Reading nanobody edits against a DUF5655 domain-containing protein

The target is a DUF5655 domain-containing protein from Bacteroidota: MWTCSYCNTDFVKDNQKHSCNERTMVDHFKGKSATTITLYKHFIAELKKIGEFQIHPTKTFIMFSAGKNFAWVHRLGKDYVDITFYFDEAHEDNLCFYKIARVPGSTQHNHYFRMMANEDVNEEVKKFMKMAMDRVVQ

The starting nanobody, numbered sequentially along its chain, is: QVQLVESGGGLVQAGGSLRLSCAASGSDFEDSLVGWYRQAPGKQRDFLAVITFDDDTYYADSVKGRFTISRDNAKNTAYLQMNSLKVEDTAVYYCAANLGFGDDPDYWGQGTQVTVSS

Computed backbone of the complex, before any changes:
């Protein structure tokens, strides 16, 4: 079994040819530090321990989905990664989120997390990663 | 930086329909939250509708069922289909966008006048 490192899809054959927006992912990583890429890969590794998902890059974001989008990278910064989760309520008074913003007319609340070290994906953050994925699976 | 230009406004009789367009320039449109707002003379700007980059839509109660927001990312354009128009819908209509998800828009259009006559 081989897992594509760009879209996180499993295949029977190693390096199996498939369509997964590989070029768009390469563009996202262009010019990024090894630290930033390591942080991103660590976040993906932790997210894989929680459940199955696919990776869908756009021009601006790297989207994570399990049938429906539940989180995304909104910035690959200088030695940090900014990730957004969305929930149907605001989870205020949690130190891991530096911003919470509501989509007008809805209950959708986008929660902004900055990852500057692998250890920032702690037990609190992992709880919210699971909550975000569970929201779209159920 | 994003520029937004509304069109499609005008005079219409009550019960009629109009379709507003919001043409965007800039590379980030498909990843933007796009919304429609309106402002009647002497009143504050009111939220009407929003469409996310995932094509989820949300509406203010005052227009739910009558107005439909949509987008065409290939044309960098959002639309507001307005049906069953009422005199109370008379206002300047604005489109707005942001790259973040929620709260205040980053960019506003210039507005287009909609006048509903009885």
């Amino acid at each position: 079994m081989w897992t594509c490192s760009y879209c996180n899809t499993d295949f029977v054959k190693d390096n199996q040819k498939h369509s997964c927006n590989e070029r768009t992912m390469v563009d996202h990583f262009k010019g990024k530090s090894a630290t930033t890429i390591t942080l991103y890969k660590h976040f993906i590794a932790e997210l894989k321990k929680i459940g199955e998902f696919q990776i869908h890059p756009t021009k601006t974001f790297i989207m994570f989905s399990a049938g429906k989008n539940f989180a995304w990278v909104h910035r690959l910064g200088k030695d940090y990664v900014d990730i957004t989760f969305y929930f149907d309520e605001a989870h205020e008074d949690n130190l891991c989120f530096y911003k919470i913003a509501r989509v007008p007319g809805s209950t959708q609340h986008n929660h902004y997390f900055r990852m500057m070290a692998n250890e920032d994906v702690n037990e609190e953050v992992k709880k919210f990663m699971k909550m975000a994925m569970d929201r779209v699976v159920q | 930086q994003v520029q937004l230009v509304e069109s499609g406004g005008g005079l219409v009789q009550a019960g009629g329909s109009l379709r507003l367009s919001c043409a965007a320039s800039g590379s980030d449109f498909e990843d933007s939250l796009v919304g429609w707002y309106r402002q009647a003379p002497g009143k504050q700007r009111d939220f009407l509708a929003v469409i996310t980059f995932d094509d989820d839509t949300y509406y203010a109660d005052s227009v739910k069922g009558r107005f439909t927001i949509s987008r065409d990312n290939a044309k960098n354009t959002a639309y507001l289909q307005m049906n069953s128009l009422k005199v109370e819908d008379t206002a300047v209509y604005y489109c707005a966008a942001n790259l973040g998800f929620g709260d205040d828009p980053d960019y506003w259009g210039q507005g287009t006048q909609v006048t509903v006559s009885s």

All structures and binding effects here are computed estimates that only experiments could confirm.

Round 1. Is the variant with Asp54→Leu in CDR2 and Gly102→Phe in CDR3 predicted to bind the target more strongly?

Result: No, it is predicted to bind far more weakly, and the starting design remains the running best. The binder's Asp54 hydrogen-bonds to target Asn69, while its Gly102 lies lightly along the target's Ala101 to Pro104 stretch. The variant finds no reliable placement. Leucine cannot make that bond and phenylalanine may be too bulky, so either could be responsible.

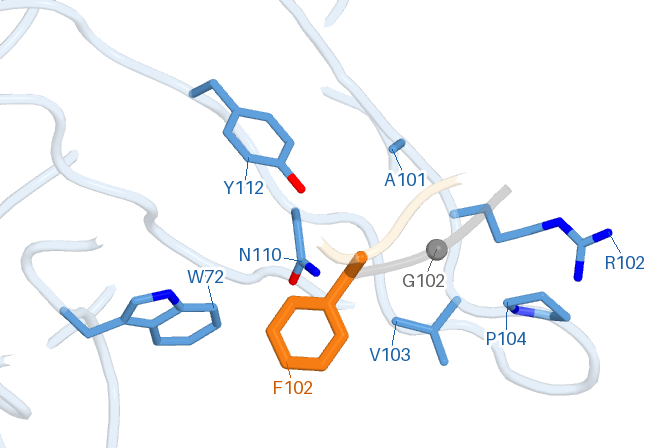
Gly102→Phe near target Trp72, Ala101 to Pro104, Asn110 and Tyr112, with the old side chain gray, the new one orange and target residues blue. Dashes in these pictures mark polar contacts in a single prediction; some don't hold up in repeat predictions, and the text doesn't count them.

Round 2. Does the CDR3 variant with Phe101→Asn and Asp103→Ala outperform the running best at binding?

Result: Yes, it is predicted to outperform, and both edits are carried forward. The binder's Phe101 rests against target Phe61, Trp72 and Asn110, whereas asparagine keeps only a backbone hydrogen bond to Asn110. Binder residue 103 loses its backbone bond to target Arg102. Meanwhile the binder's Leu99 settles onto target Thr60 and Phe61. Smaller side chains may let the loop seat differently, though neither edit can be credited alone.

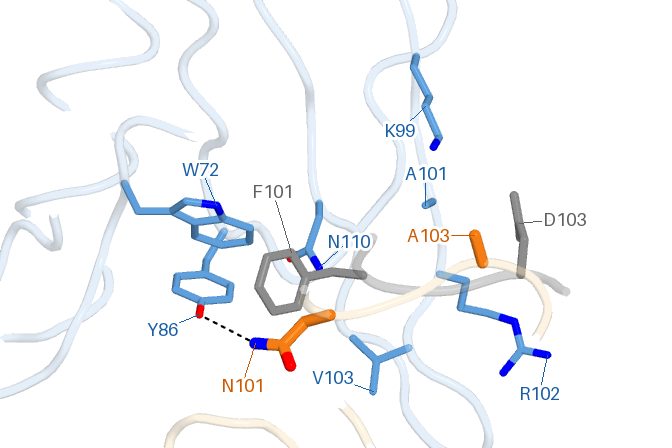
Phe101→Asn and Asp103→Ala near target Trp72, Tyr86, Lys99, Ala101 to Val103 and Asn110.

Round 3. Is the CDR2 variant Asp54→Ile a stronger binder than the running best?

Result: No, it is predicted to be weaker, so the edit is dropped. Asp54 now hydrogen-bonds to target Asn69 and Tyr86. Isoleucine touches both, plus target Met63, but cannot bond with their polar groups. The binder also loses Leu99's contacts and a hydrogen bond from Ser27 to target Lys59. Nonpolar contact seems a poor trade here.

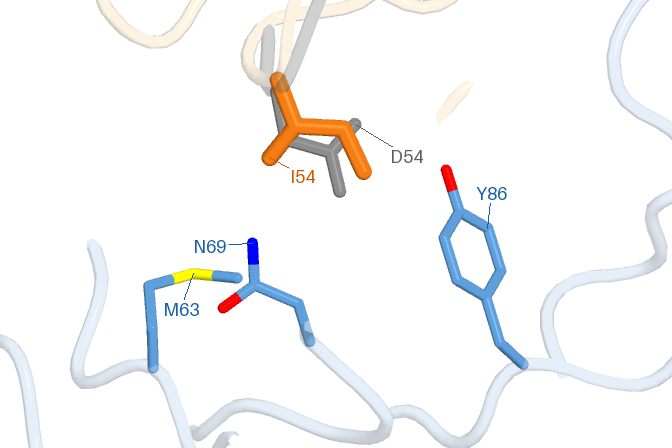
Asp54→Ile beside target Met63, Asn69 and Tyr86.

Round 4. Are Tyr58→Gln and Tyr59→Ser, both in CDR2, likely to make the binder stickier toward the target?

Result: No, it is predicted to be less sticky, and both tyrosines stay. The binder's Tyr58 covers target Val103, Gly105 and Ser106 and hydrogen-bonds to Gln108, while glutamine retains only Gly105. Its Tyr59 just grazes Gly105, and serine makes no lasting contact. Losing the broad ring at 58 is the likelier cause, though the edits come together.

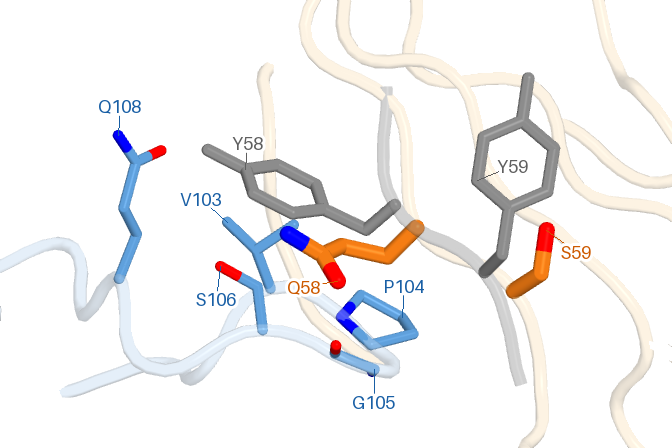
Tyr58→Gln and Tyr59→Ser beside target Val103 to Ser106 and Gln108.

Round 5. Is Leu33→Met in CDR1 with Asp54→Gln in CDR2 an upgrade over the running best for binding?

Result: Yes, it is a predicted upgrade, and both edits join the running best. Leucine only brushes target Val103 and Pro104, whereas the longer, flexible methionine rests against Val103. Gln54 gives up aspartate's hydrogen bonds for light contact with target Met63, Asn69, Trp72 and Gln108, and the binder's Asn101 gains a bond to Gln108. Those aspartate bonds appear dispensable, at least alongside Met33.

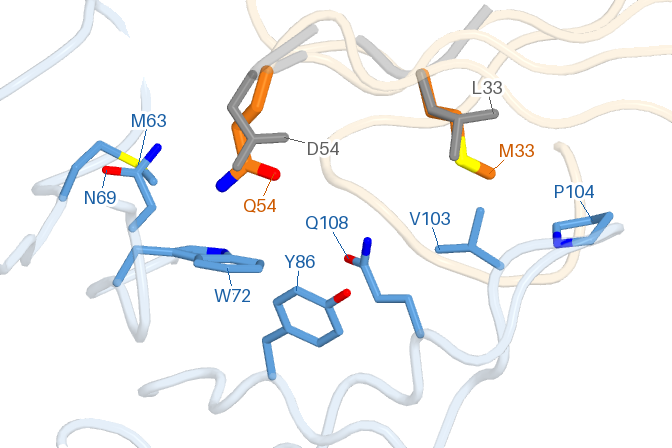
Asp54→Gln and Leu33→Met among target Met63, Asn69, Trp72, Tyr86, Val103, Pro104 and Gln108.

Round 6. Do Gly100→Pro and Gly102→Gln in CDR3 confer improved recognition of the target?

Result: No, predicted recognition worsens sharply, and neither edit is kept. The binder's Gly100 skims target Phe61, and its Gly102 skims target Ala101 and Tyr112. Without them, no convincing complex emerges. Glycine permits tight turns and close approaches, which rigid proline or a long glutamine could prevent.

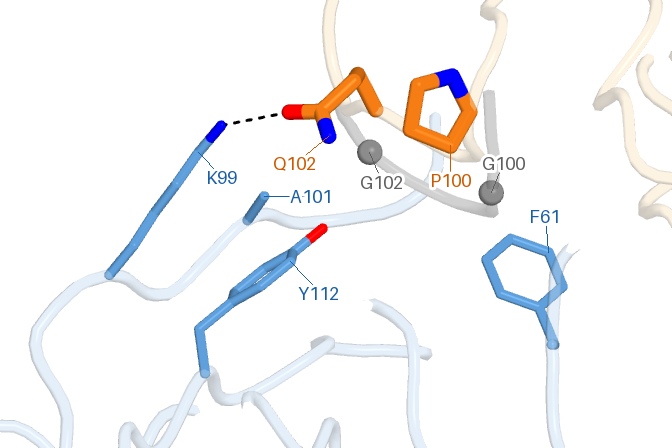
Gly102→Gln and Gly100→Pro near target Phe61, Lys99, Ala101 and Tyr112.

Round 7. Is the CDR2 variant Val50→Pro predicted to bind the target more strongly?

Result: No, it is predicted to bind much more weakly, so valine stays. Valine lightly touches target Val103 and Pro104, and proline only the latter. The binder's Tyr58 also slips off Val103, although its Ser27 gains contact with target Lys59. These modest shifts hardly explain the loss; proline may distort the strand supporting CDR2.

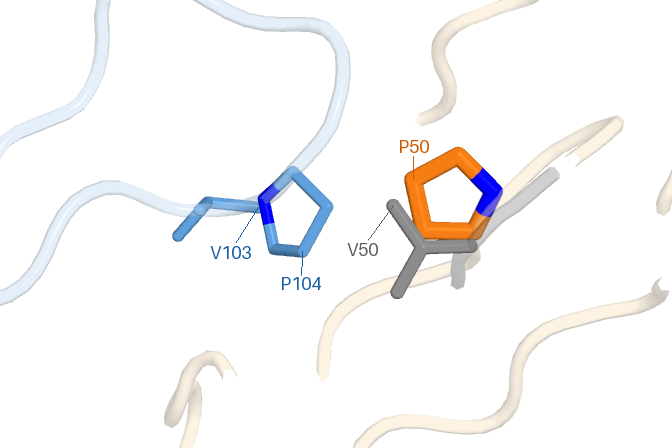
Val50→Pro next to target Val103 and Pro104.

Round 8. Does the variant with Gln54→Met in CDR2 and Gly102→Leu in CDR3 outperform the running best at binding?

Result: No, it is predicted to underperform by a wide margin and is set aside. Met54 presses on target Met63, Asn69, Trp72 and Tyr86, a fuller contact than glutamine's, while Leu102, like glycine, makes only faint contact. However, the binder's Met33 leaves target Val103, and its Asn101 loses the bond to target Gln108. Added bulk at either position may displace contacts elsewhere.

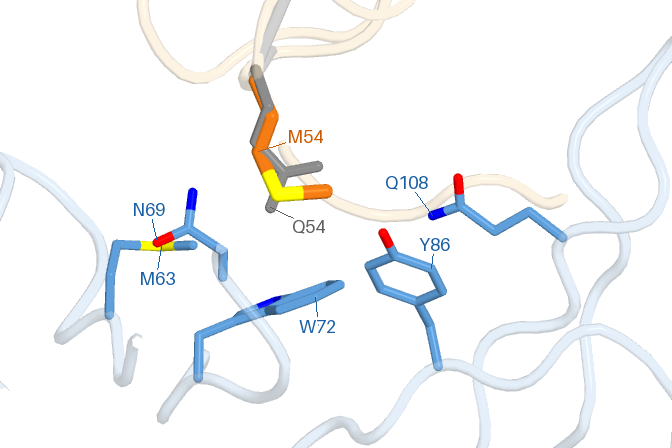
Gln54→Met among target Met63, Asn69, Trp72, Tyr86 and Gln108.

Round 9. Is the variant with Asp31→Lys in CDR1 and Gly100→Lys in CDR3 a stronger binder than the running best?

Result: No, it is predicted to be far weaker, and both edits are discarded. The binder's Asp31 hydrogen-bonds to target Thr58 and Thr60, including Thr60's backbone, and leans on Phe61, which binder Gly100 also brushes. The variant has no dependable placement. Lysine cannot accept hydrogen bonds as aspartate does, and extra positive charge near target Lys59 may also hurt.

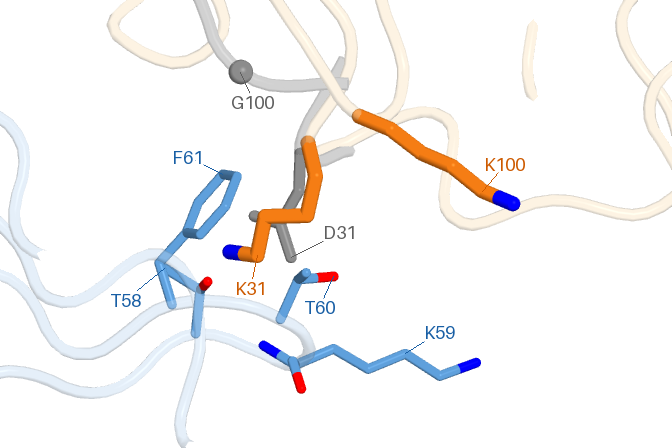
Asp31→Lys and Gly100→Lys near target Thr58 to Phe61, with the variant laid onto the earlier design's pose.

Round 10. Are Gln54→Asp and Asp55→Gly in CDR2 likely to make the binder stickier toward the target?

Result: No, it is expected to be less sticky, so the running best stands. Asp54 restores hydrogen bonds to target Asn69 and Tyr86, and binder residue 55 has no lasting contact either way. The binder's Met33 shifts from target Val103 to Pro104, and its Asn101 swaps target Gln108 for Tyr86. That rearrangement, or a floppier loop with glycine, may outweigh the recovered bonds.

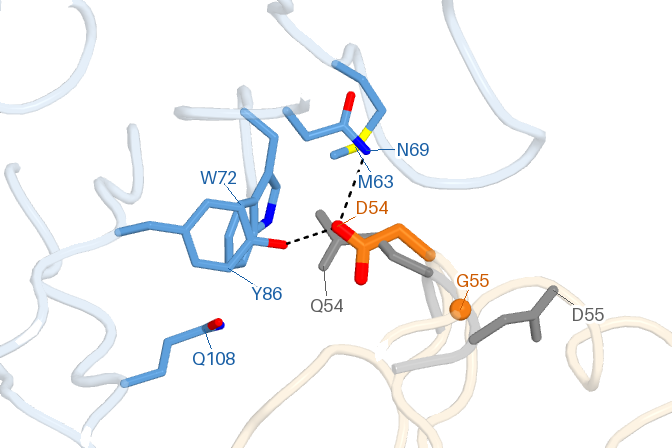
Gln54→Asp and Asp55→Gly near target Met63, Asn69, Trp72, Tyr86 and Gln108.

Round 11. Is Met33→Lys in CDR1 an upgrade over the running best for binding?

Result: No, it is a steep predicted downgrade, and methionine stays. Met33 lies against target Val103, but with lysine the binder cannot be placed with confidence. The two side chains have similar reach, suggesting that a charge is unwelcome against this nonpolar spot.

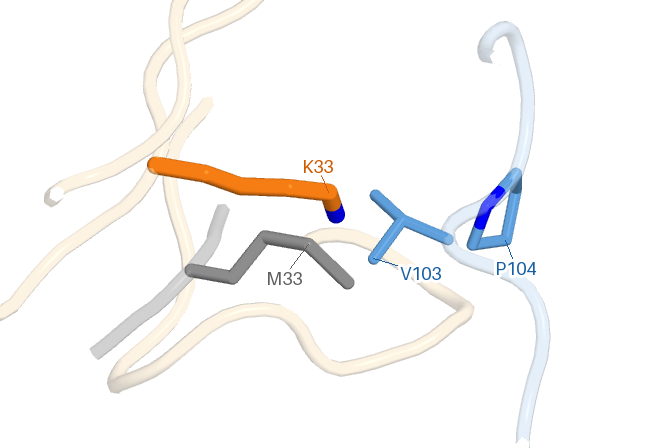
Met33→Lys beside target Val103 and Pro104.

Round 12. Do Asp56→Asn in CDR2 and Asn101→Gly in CDR3 confer improved recognition of the target?

Result: No, predicted recognition worsens greatly, and neither edit is carried forward. Binder residue 56 grazes target Gln108 in both forms. The binder's Asn101 bonds to target Gln108 and, through its backbone, to Asn110; glycine offers only a backbone bond to target Tyr112. The missing side chain is a plausible cause, though the lost charge at 56 may contribute.

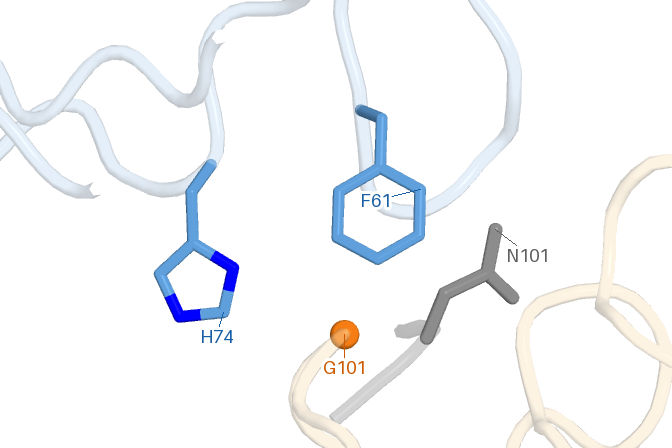
Asn101→Gly near target Phe61 and His74, with the old binder laid onto the new pose.

Round 13. Is the variant with Asp31→His in CDR1 and Ala103→Phe in CDR3 predicted to bind the target more strongly?

Result: No, it is predicted to bind far more weakly and is dropped. The binder's Asp31 bonds to target Thr58 and Thr60, and its Ala103 sits against target Ala101. The variant yields no trustworthy pose. Histidine may fit the threonines poorly, or phenylalanine may crowd the space alanine fills.

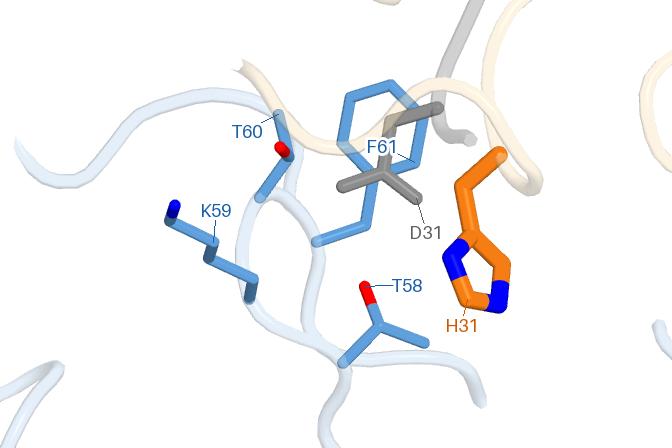
Asp31→His beside target Thr58, Lys59, Thr60 and Phe61.

Round 14. Does the CDR3 variant Leu99→Asp outperform the running best at binding?

Result: No, it is predicted to fall far short, so leucine stays. Leu99 nestles against target Thr60 and Phe61, while aspartate only skims Phe61. The binder's Asn101 loses its bond to target Gln108, and new contacts from binder Gln54 and Asn101 evidently do not compensate. A short, charged side chain seems a poor cover for that aromatic ring.

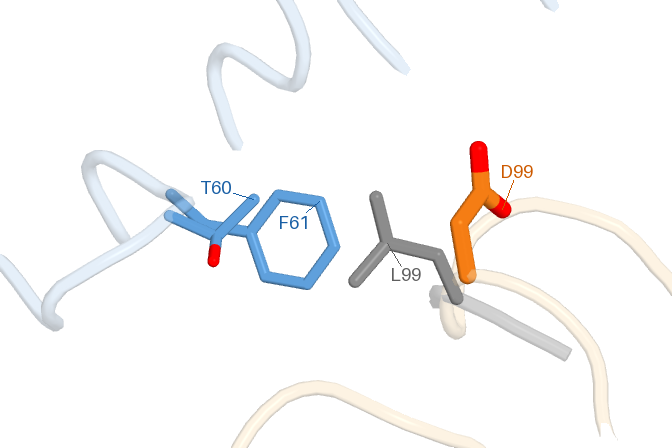
Leu99→Asp beside target Thr60 and Phe61.

Round 15. Is the CDR2 variant Phe53→Ile a stronger binder than the running best?

Result: Yes, it is predicted to be stronger and becomes the running best. Isoleucine keeps phenylalanine's contacts with target Phe61, Met63 and Trp72. The binder also adds contacts from Glu30 to target Thr58, Thr52 to target Val103 and Gln54 to target Tyr86. A smaller hydrophobic side chain may fill the patch while letting its neighbors approach more closely.

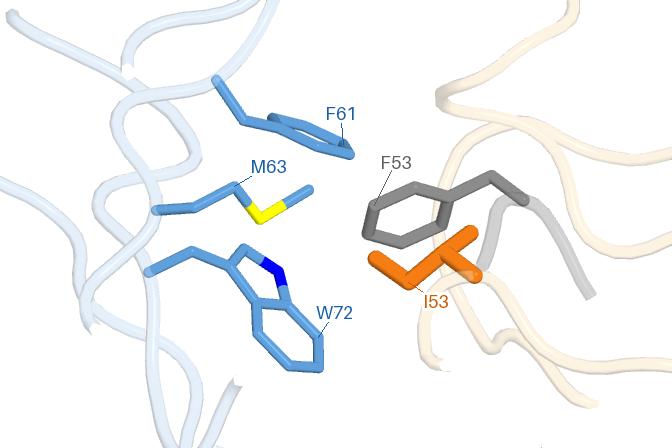
Phe53→Ile against target Phe61, Met63 and Trp72.

The best design overall carries Leu33→Met, Phe53→Ile, Asp54→Gln, Phe101→Asn and Asp103→Ala. It is predicted to bind far better than the start, with a confidently modelled interface.

Its sequence is: QVQLVESGGGLVQAGGSLRLSCAASGSDFEDSMVGWYRQAPGKQRDFLAVITIQDDTYYADSVKGRFTISRDNAKNTAYLQMNSLKVEDTAVYYCAANLGNGADPDYWGQGTQVTVSS

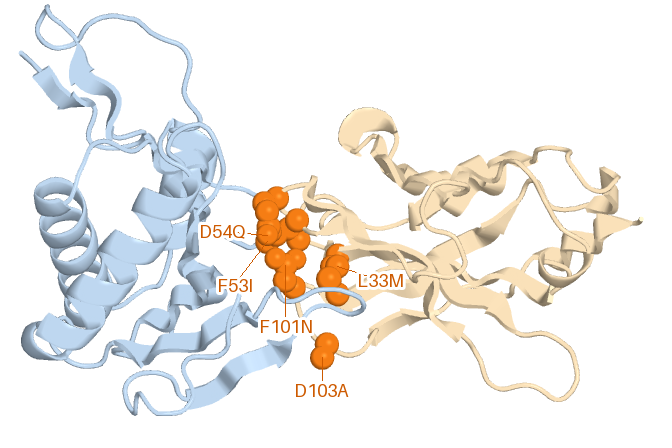
The final complex, with the target pale blue, the binder pale orange and side chains that differ from the start as orange spheres.

What does this target want from a binder? The predictions favor hydrophobic side chains on its nonpolar patches: binder Ile53 against target Phe61, Met63 and Trp72, Leu99 against target Thr60 and Phe61, and Met33 against target Val103. The binder's aromatic Phe47 and Tyr58 cover the target's Val103 to Ser106 loop.

Around these, the favored design places polar partners. The binder's Asp31 bonds to target Thr58 and Thr60, and its Ser27 to target Lys59. Its Gln54, Asp56, Tyr58 and Asn101 all hydrogen-bond to target Gln108, and Asp56 forms a salt bridge with target Lys68.

In the binder, the predictions argue against lysine at 33, aspartate at 99, proline at 50 and isoleucine at 54. More tentatively, since the evidence comes from paired edits, they favor a polar residue at 54, a small one at 103, and keeping Asp31, Tyr58, Gly100, Asn101 and Gly102.